# Reading a minibinder's interface with a VapC toxin

The surface this binder covers is a patchwork of helical stretches and glycine-containing loops. It belongs to a type II toxin-antitoxin system VapC family toxin from a Chloroflexota bacterium, possibly just one domain of that protein. All structures and binding effects here are model predictions, not laboratory findings.

Target sequence: MKRVVLDATGLISWFGPGGGRNRLRTEYEQGLLTVVAHRQLTESVLATLAASGTWERDRLIRVASELDRLDFELHEPPIAEVAGWIARGLTADQARSAALASSMDLSLVTADPDVLSQAGTVAGSS

The starting binder, 79 residues long: MSDLKEVIEYLLALIKKSDEEDEASLKADLLIVKIMIADALVAEDNEEEYNEFVKEVRKKKKKDILKALLAFLEKFRKR

This is the structural model for those sequences.
Amino acid sequence: MKRVVLDATGLISWFGPGGGRNRLRTEYEQGLLTVVAHRQLTESVLATLAASGTWERDRLIRVASELDRLDFELHEPPIAEVAGWIARGLTADQARSAALASSMDLSLVTADPDVLSQAGTVAGSS
Amino acid sequence: MSDLKEVIEYLLALIKKSDEEDEASLKADLLIVKIMIADALVAEDNEEEYNEFVKEVRKKKKKDILKALLAFLEKFRKR
Repeated sequence: MKRVVLDATGLISWFGPGGGRNRLRTEYEQGLLTVVAHRQLTESVLATLAASGTWERDRLIRVASELDRLDFELHEPPIAEVAGWIARGLTADQARSAALASSMDLSLVTADPDVLSQAGTVAGSS
Repeated sequence: MSDLKEVIEYLLALIKKSDEEDEASLKADLLIVKIMIADALVAEDNEEEYNEFVKEVRKKKKKDILKALLAFLEKFRKR
């Protein structure tokens, strides 16, 4: 069973235009891979979407319901590694996701171009 | 491709709405649209070209970045 770490930006792409055709989401829904994530991922996704002027309350409620149904493998990353990534300029979500991927020797899937440019050696993108 | 068309339509709506938004909302909208573009272009194997483009336009005002992203995506629609 393939296992990958997904950060908030990677998960957000599942709910945008074309998200139903997202390759990782399709593999997850088919049972072909397990998504590994830090425990604050859902909060990070909702906070990001809520900050947008484009996402209305009804849409956010539907996303929250879908996030509640996800069966991700949840872990806490080592705090020293999280701190290292924050020092490199990643947000808390990005740093937790990168630290989790590094500590578990898994690829990080992200859709944030800034994360890919800073963490490319760890991210092992899509 | 239909994914790229849907992202372009989302971006056009965002550009129209951007004149009515405060800076914090515009920052969040910009992040979200950049995420959606990256996802669509990974499916097209154009992620590397997109990442270099984003680095080039970071200095622009957020509204100008939205228009630059639209112009960038229009190139792919015409391919």

Each round makes one or more swaps in the binder and compares the result with the incumbent, the best design so far.

## Round 1: L31→F/M36→E/E47→K

Q: Does L31→F/M36→E/E47→K improve predicted binding?

A: No, it makes predicted binding worse. In helix 2, binder M36 packs against target G16 and P17, while L31 only grazes the target, as does E47 in helix 3. The variant cannot be placed reliably. Burying a charge where methionine sits may be costly, but the swaps cannot be judged separately.

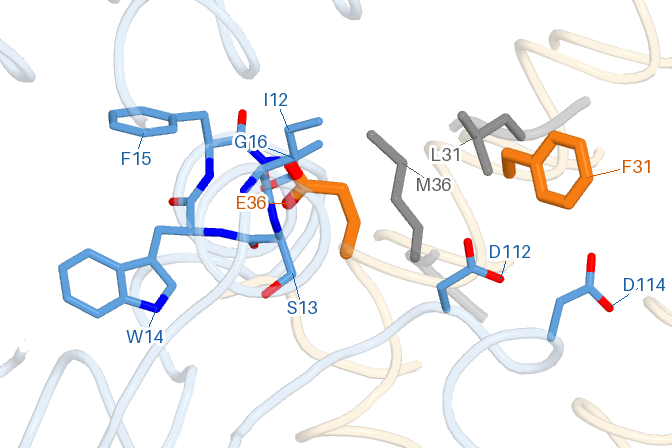
L31→F/M36→E laid onto the earlier pose near target I12, S13, F15 and G16, with old side chains gray, new ones orange and target residues blue. Only one of the repeated predictions is pictured each time, with dashes for its possible hydrogen bonds; only those that persist from model to model count as bonds in the text.

## Round 2: D39→F

Q: Is D39→F likely to harm binding?

A: Yes, it is likely harmful. Binder D39, in helix 2, rests on target S13 and hydrogen-bonds to target N22. Phenylalanine's ring cannot make that bond, which may be why no dependable pose emerges.

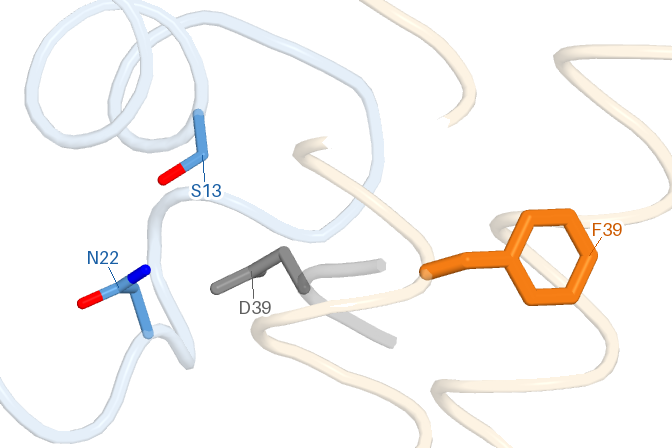
D39→F laid onto the earlier pose beside target S13 and N22.

## Round 3: D3→E

Q: Is the D3→E variant likely to gain or lose affinity?

A: It is likely to lose affinity. Binder D3, early in helix 1, forms a salt bridge with target R21, and the variant's placement is uncertain. Glutamate keeps the charge and adds just one methylene, so the contacts do not explain the loss.

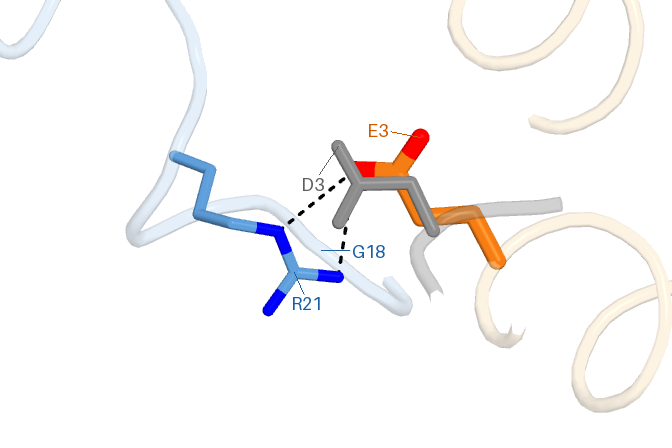
D3→E near target G18 and R21.

## Round 4: I35→H

Q: Is predicted binding gained or reduced with I35→H?

A: Reduced. Binder I35, in helix 2, nestles among target T9, I12, S13 and A111. The variant has no trustworthy pose, but a flat, polar histidine probably fills this spot less well than a branched hydrocarbon.

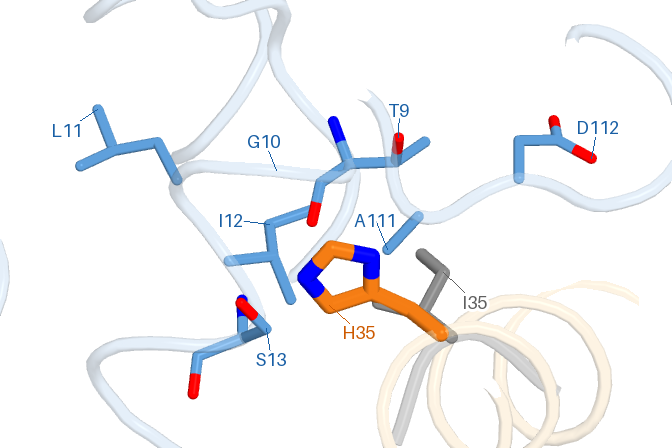
I35→H laid onto the earlier pose among target T9, I12, S13 and A111.

## Round 5: N51→V

Q: Does N51→V improve predicted binding?

A: Yes. Binder N51, in helix 3, only brushes target P113, whereas valine packs against target L116 and S117. A nonpolar side chain plausibly suits the neighbouring leucine better than an amide does. Elsewhere, binder V7 gains contact with target P17, and binder K34 meets target P113 and forms a salt bridge with target D114. This design becomes the incumbent.

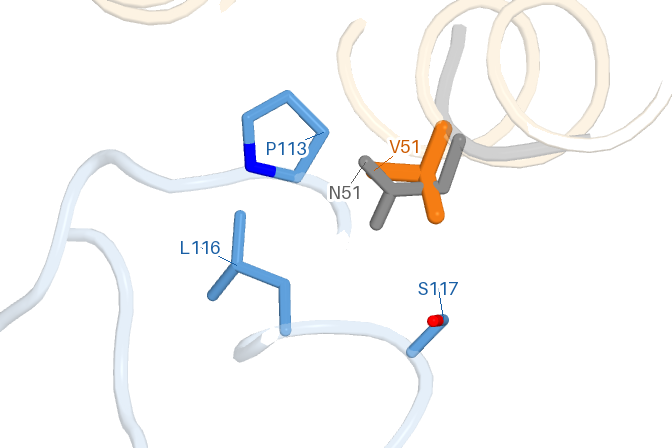
N51→V beside target P113, L116 and S117.

## Round 6: E6→Q/E21→D/Y50→K

Q: Is E6→Q/E21→D/Y50→K likely to harm binding?

A: Yes, it is likely very harmful. Binder E6 in helix 1 lies against target P17, and binder Y50 in helix 3 against target P113. Binder E21, in a loop, skims target G53 and T54. The variant's contacts cannot be established. Losing an aromatic ring beside a proline is one possible cause, though no swap is isolated.

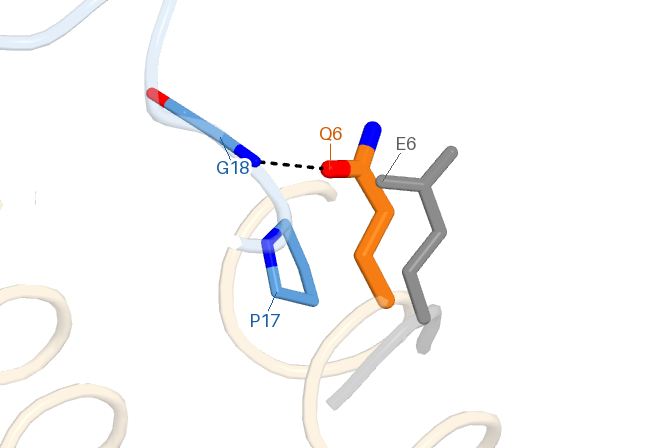
E6→Q near target P17 and G18.

## Round 7: D39→F

Q: On this incumbent, is D39→F likely to gain or lose affinity?

A: It is likely to lose a great deal. Binder D39 still touches target S13 and hydrogen-bonds to target N22, and the variant again lacks a reliable pose. Having V51 does not appear to make this polar contact dispensable.

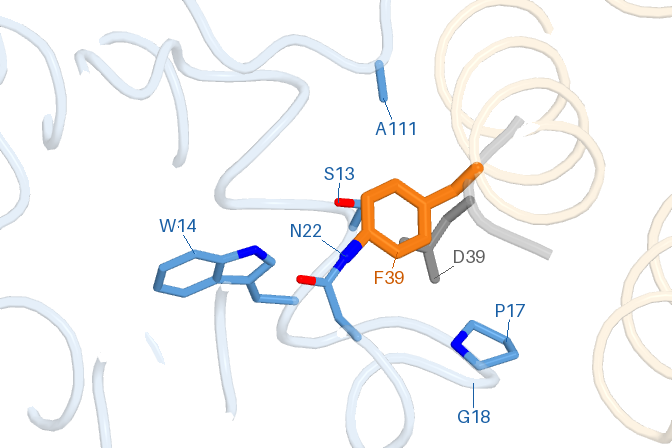
D39→F near target S13, P17 and N22.

## Round 8: E6→M/K17→Q/K34→N

Q: Is predicted binding gained or reduced with E6→M/K17→Q/K34→N?

A: Reduced. Binder M6 keeps the packing against target P17. Further along helix 1, Q17 loses lysine's hydrogen bond to the target G53 backbone. In helix 2, N34 still touches target P113 but drops the salt bridge to target D114.

Binder A38 gains contact with target A111, but hydrogen bonds from binder S25 to the target A51 backbone and from binder D29 to target T54 disappear. The thinner polar network may explain the result, without singling out any swap.

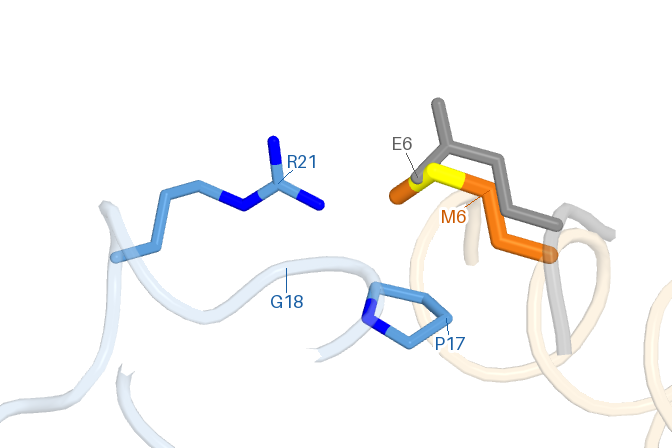
E6→M near target P17, G18 and R21.

## Round 9: D3→L

Q: Does D3→L improve predicted binding?

A: No, it makes predicted binding worse. Leucine packs against target P17, G18 and R21 but gives up the salt bridge to R21. Binder V7 also loses target P17, and binder K34 loses target P113 and D114. Nonpolar contact here seems a poor trade for the charge pairing.

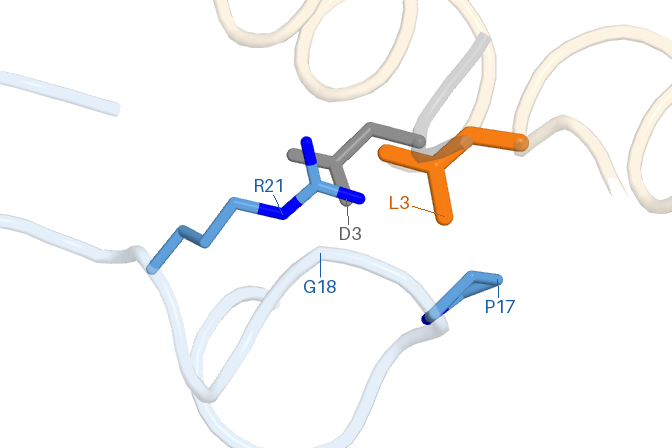
D3→L beside target P17, G18 and R21.

## Round 10: D29→S

Q: Is D29→S likely to harm binding?

A: Yes, likely severely. From helix 2, binder D29 hydrogen-bonds to target S52, T54 and the backbone of G53, and also packs against S52. The variant cannot be positioned with confidence. Serine, shorter and uncharged, probably cannot organize this loop's hydrogen-bond donors as a carboxylate does.

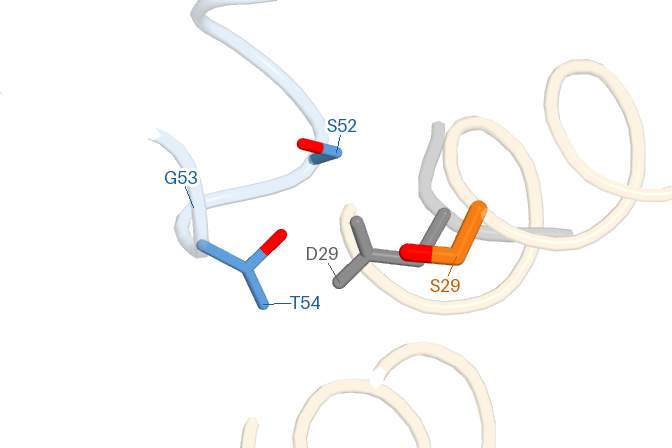
D29→S at the target loop of S52, G53 and T54.

## Round 11: A38→G/L66→I/L69→I

Q: Is the A38→G/L66→I/L69→I variant likely to gain or lose affinity?

A: It is likely to lose heavily. Binder A38 in helix 2 only grazes target A111, and L66 and L69 in helix 4 make no consistent target contact. No reliable pose emerges, and the contacts explain little. Glycine and beta-branched isoleucine suit helices less well than the residues they replace, so the binder's fold may suffer.

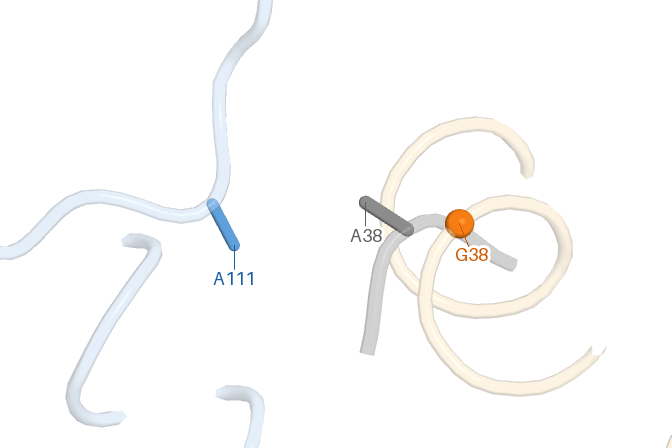
A38→G beside target A111.

## Round 12: Y50→H

Q: Is predicted binding gained or reduced with Y50→H?

A: Greatly reduced. Binder Y50 packs against target P113, and the histidine variant has no dependable placement. Tyrosine's broad ring may cover proline better than the smaller, more polar imidazole. That reading also fits round 6, which includes lysine here.

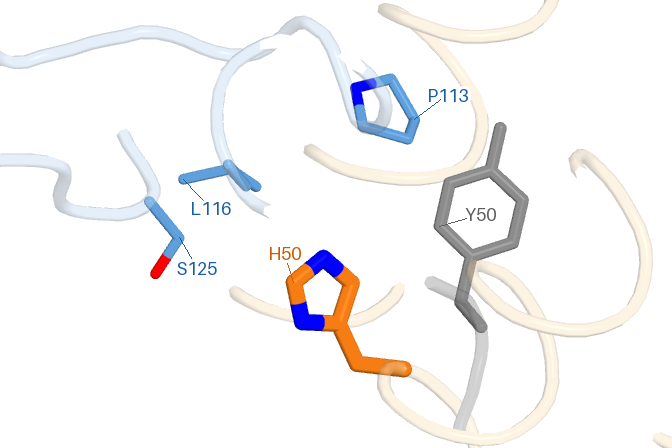
Y50→H near target P113, L116 and S125.

## Round 13: V7→F

Q: Does V7→F improve predicted binding?

A: No, it makes predicted binding worse. Binder V7, in helix 1, sits against target P17. The variant's pose is uncertain, but phenylalanine may be too bulky for the space valine occupies.

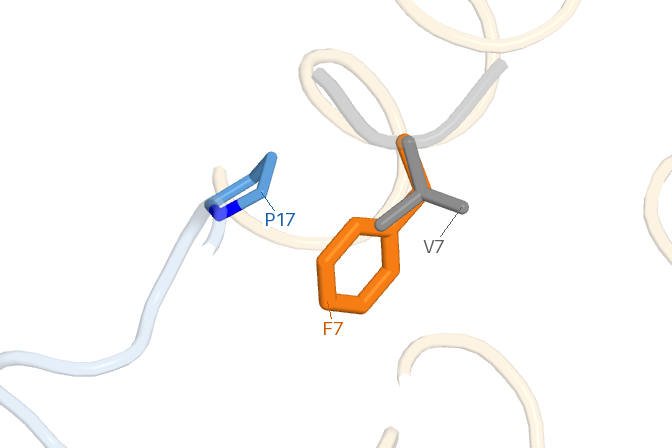
V7→F beside target P17.

## Round 14: D3→E

Q: Is D3→E likely to harm binding on this incumbent?

A: No, it is likely neutral. Glutamate preserves the salt bridge to target R21 and packs against target G18 and R21, while binder M36 loses contact with target G16. The same swap loses ground in round 3, so keeping the charge is evidently no guarantee, and the surrounding design may matter. The incumbent keeps D3.

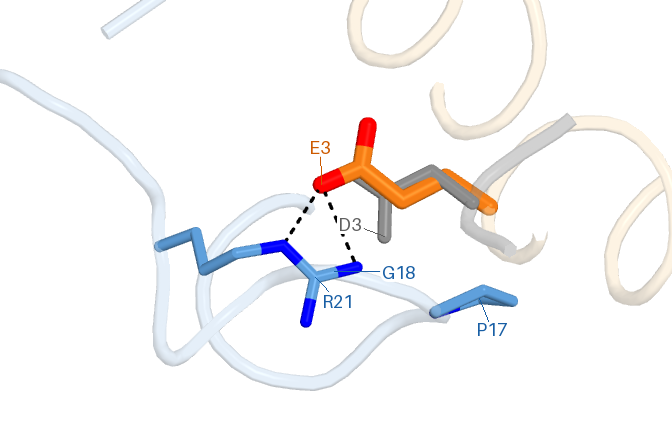
D3→E beside target P17, G18 and R21.

## Round 15: S25→Q

Q: Is the S25→Q variant likely to gain or lose affinity?

A: It is likely to gain. Binder S25, in helix 2, hydrogen-bonds to the target A51 backbone, whereas glutamine packs against target G53. Binder D29 adds packing on target T54, and binder A38 on target A111. A closer fit along the loop may outweigh the lost bond. Q25 joins V51 in the new incumbent.

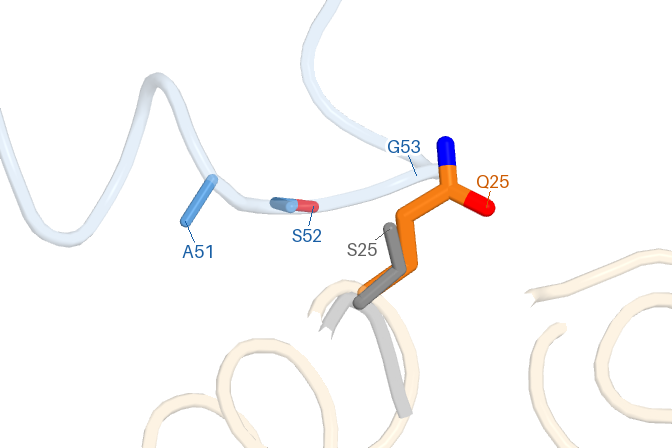
S25→Q near target A51, S52 and G53.

## Round 16: A28→I

Q: Is predicted binding gained or reduced with A28→I?

A: Sharply reduced. Binder A28, in helix 2, packs against target A51, and the variant yields no credible pose. Alanine against alanine suggests a close approach, which a branched side chain could wedge open.

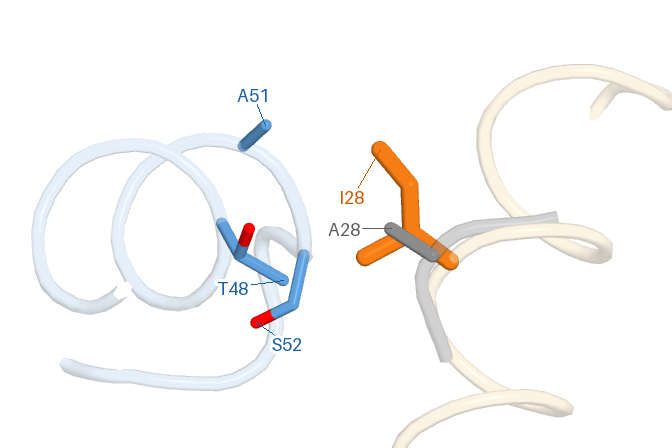
A28→I near target T48, A51 and S52.

## Round 17: E21→L/L31→S/M36→Y

Q: Does E21→L/L31→S/M36→Y improve predicted binding?

A: Yes. Binder L21 packs against target G53, which glutamate only skims. Binder S31 loses leucine's faint contact with target T48 and D112. Binder Y36 keeps methionine's contact with target G16 and P17, trading target W55 for S13.

Binder D39 gains a hydrogen bond to target S13, although binder Y10 loses its bond to target W55 and binder I35 loses target A111. Better coverage of the glycine-containing loops may help, but no swap can take the credit alone. All three pass into the new incumbent.

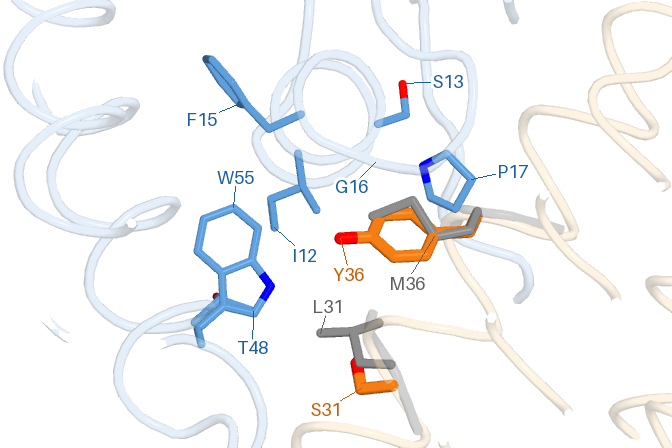
M36→Y/L31→S near target S13, G16, P17, T48 and W55.

## Round 18: K34→V/D39→F/A43→L

Q: Is K34→V/D39→F/A43→L likely to harm binding?

A: Yes, it is likely very harmful. In helix 2, binder K34 now only brushes target A111 and P113, and valine makes no lasting contact. Binder L43 reaches target R23, where alanine has no steady partner. Binder F39 packs against target T9, G10, S13, V109, T110 and A111 but forfeits the hydrogen bonds to S13 and N22.

Elsewhere, binder S2 bonds to target R21, binder Y50 bonds to the target A111 backbone, and binder E6 packs on target P17. Binder K17 loses target T54, and binder V51 loses target S117. Earlier rounds make F39 a suspect, though it is not isolated here.

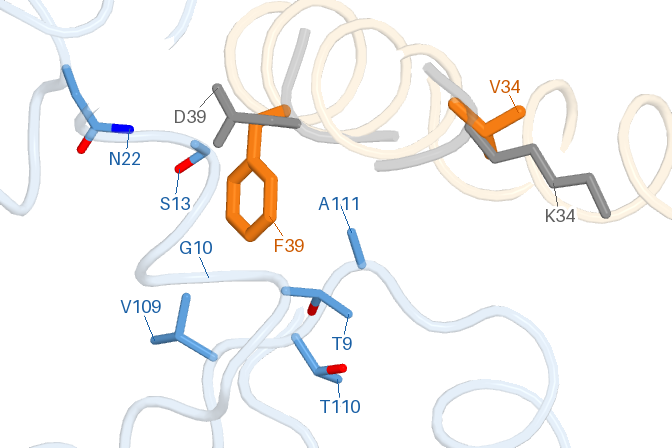
D39→F/K34→V near target T9, S13, N22, V109 and A111.

## Round 19: D39→F

Q: On this incumbent, is D39→F alone likely to gain or lose affinity?

A: It is likely to lose a great deal. Phenylalanine packs against target G10, S13, V109, T110 and A111, replacing aspartate's hydrogen bonds to target S13 and N22. This swap alone is enough for a large predicted loss, suggesting that wider packing cannot make up for those polar partners.

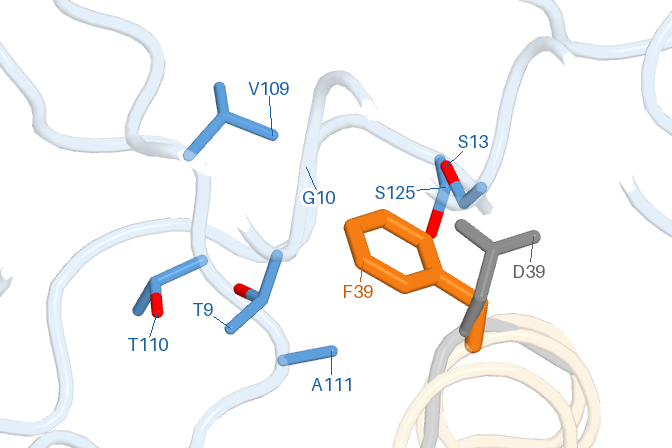
D39→F among target G10, S13, V109, T110 and A111.

## What this target wants from a binder

The best design is the incumbent from round 17, carrying E21→L/S25→Q/L31→S/M36→Y/N51→V. It is predicted to bind far better than the start, and its interface is modelled with confidence.

Final sequence: MSDLKEVIEYLLALIKKSDELDEAQLKADLSIVKIYIADALVAEDNEEEYVEFVKEVRKKKKKDILKALLAFLEKFRKR

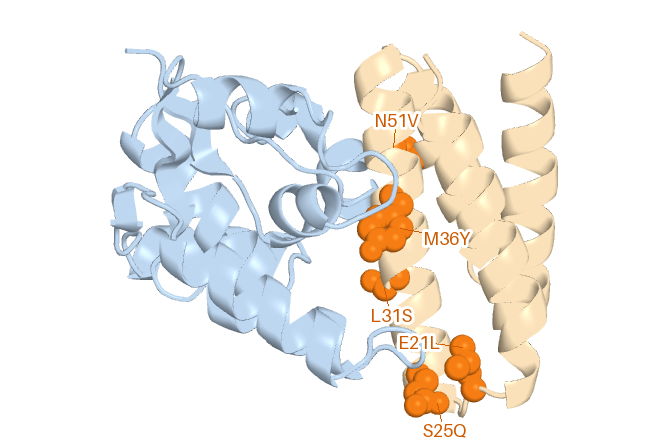
The final complex, with the target pale blue, the binder pale orange and side chains that differ from the start as orange spheres.

The predictions favor aspartates at the polar anchors of helix 2: binder D29 for the target's S52–T54 loop and binder D39 for target S13 and N22. They also favor an acid at binder position 3 for target R21, with glutamate at best matching aspartate. Binder E6 pairs with that arginine too.

Around these anchors, the models prefer close-fitting nonpolar side chains: binder V7 at target P17, A28 at target A51, I35 at target T9 and I12, and V51 at target L116 and S117. Binder Y50 supplies an aromatic face for target P113, and binder Q25 covers target G53. Binder L21 at target G53 and Y36 at target S13, G16 and P17 are supported only as a package with S31.

The predictions argue against added bulk at binder positions 7 and 28, histidine at 35 or 50, serine at 29, and trading the acid at 3 or 39 for a hydrophobic side chain, even one that touches more of the target.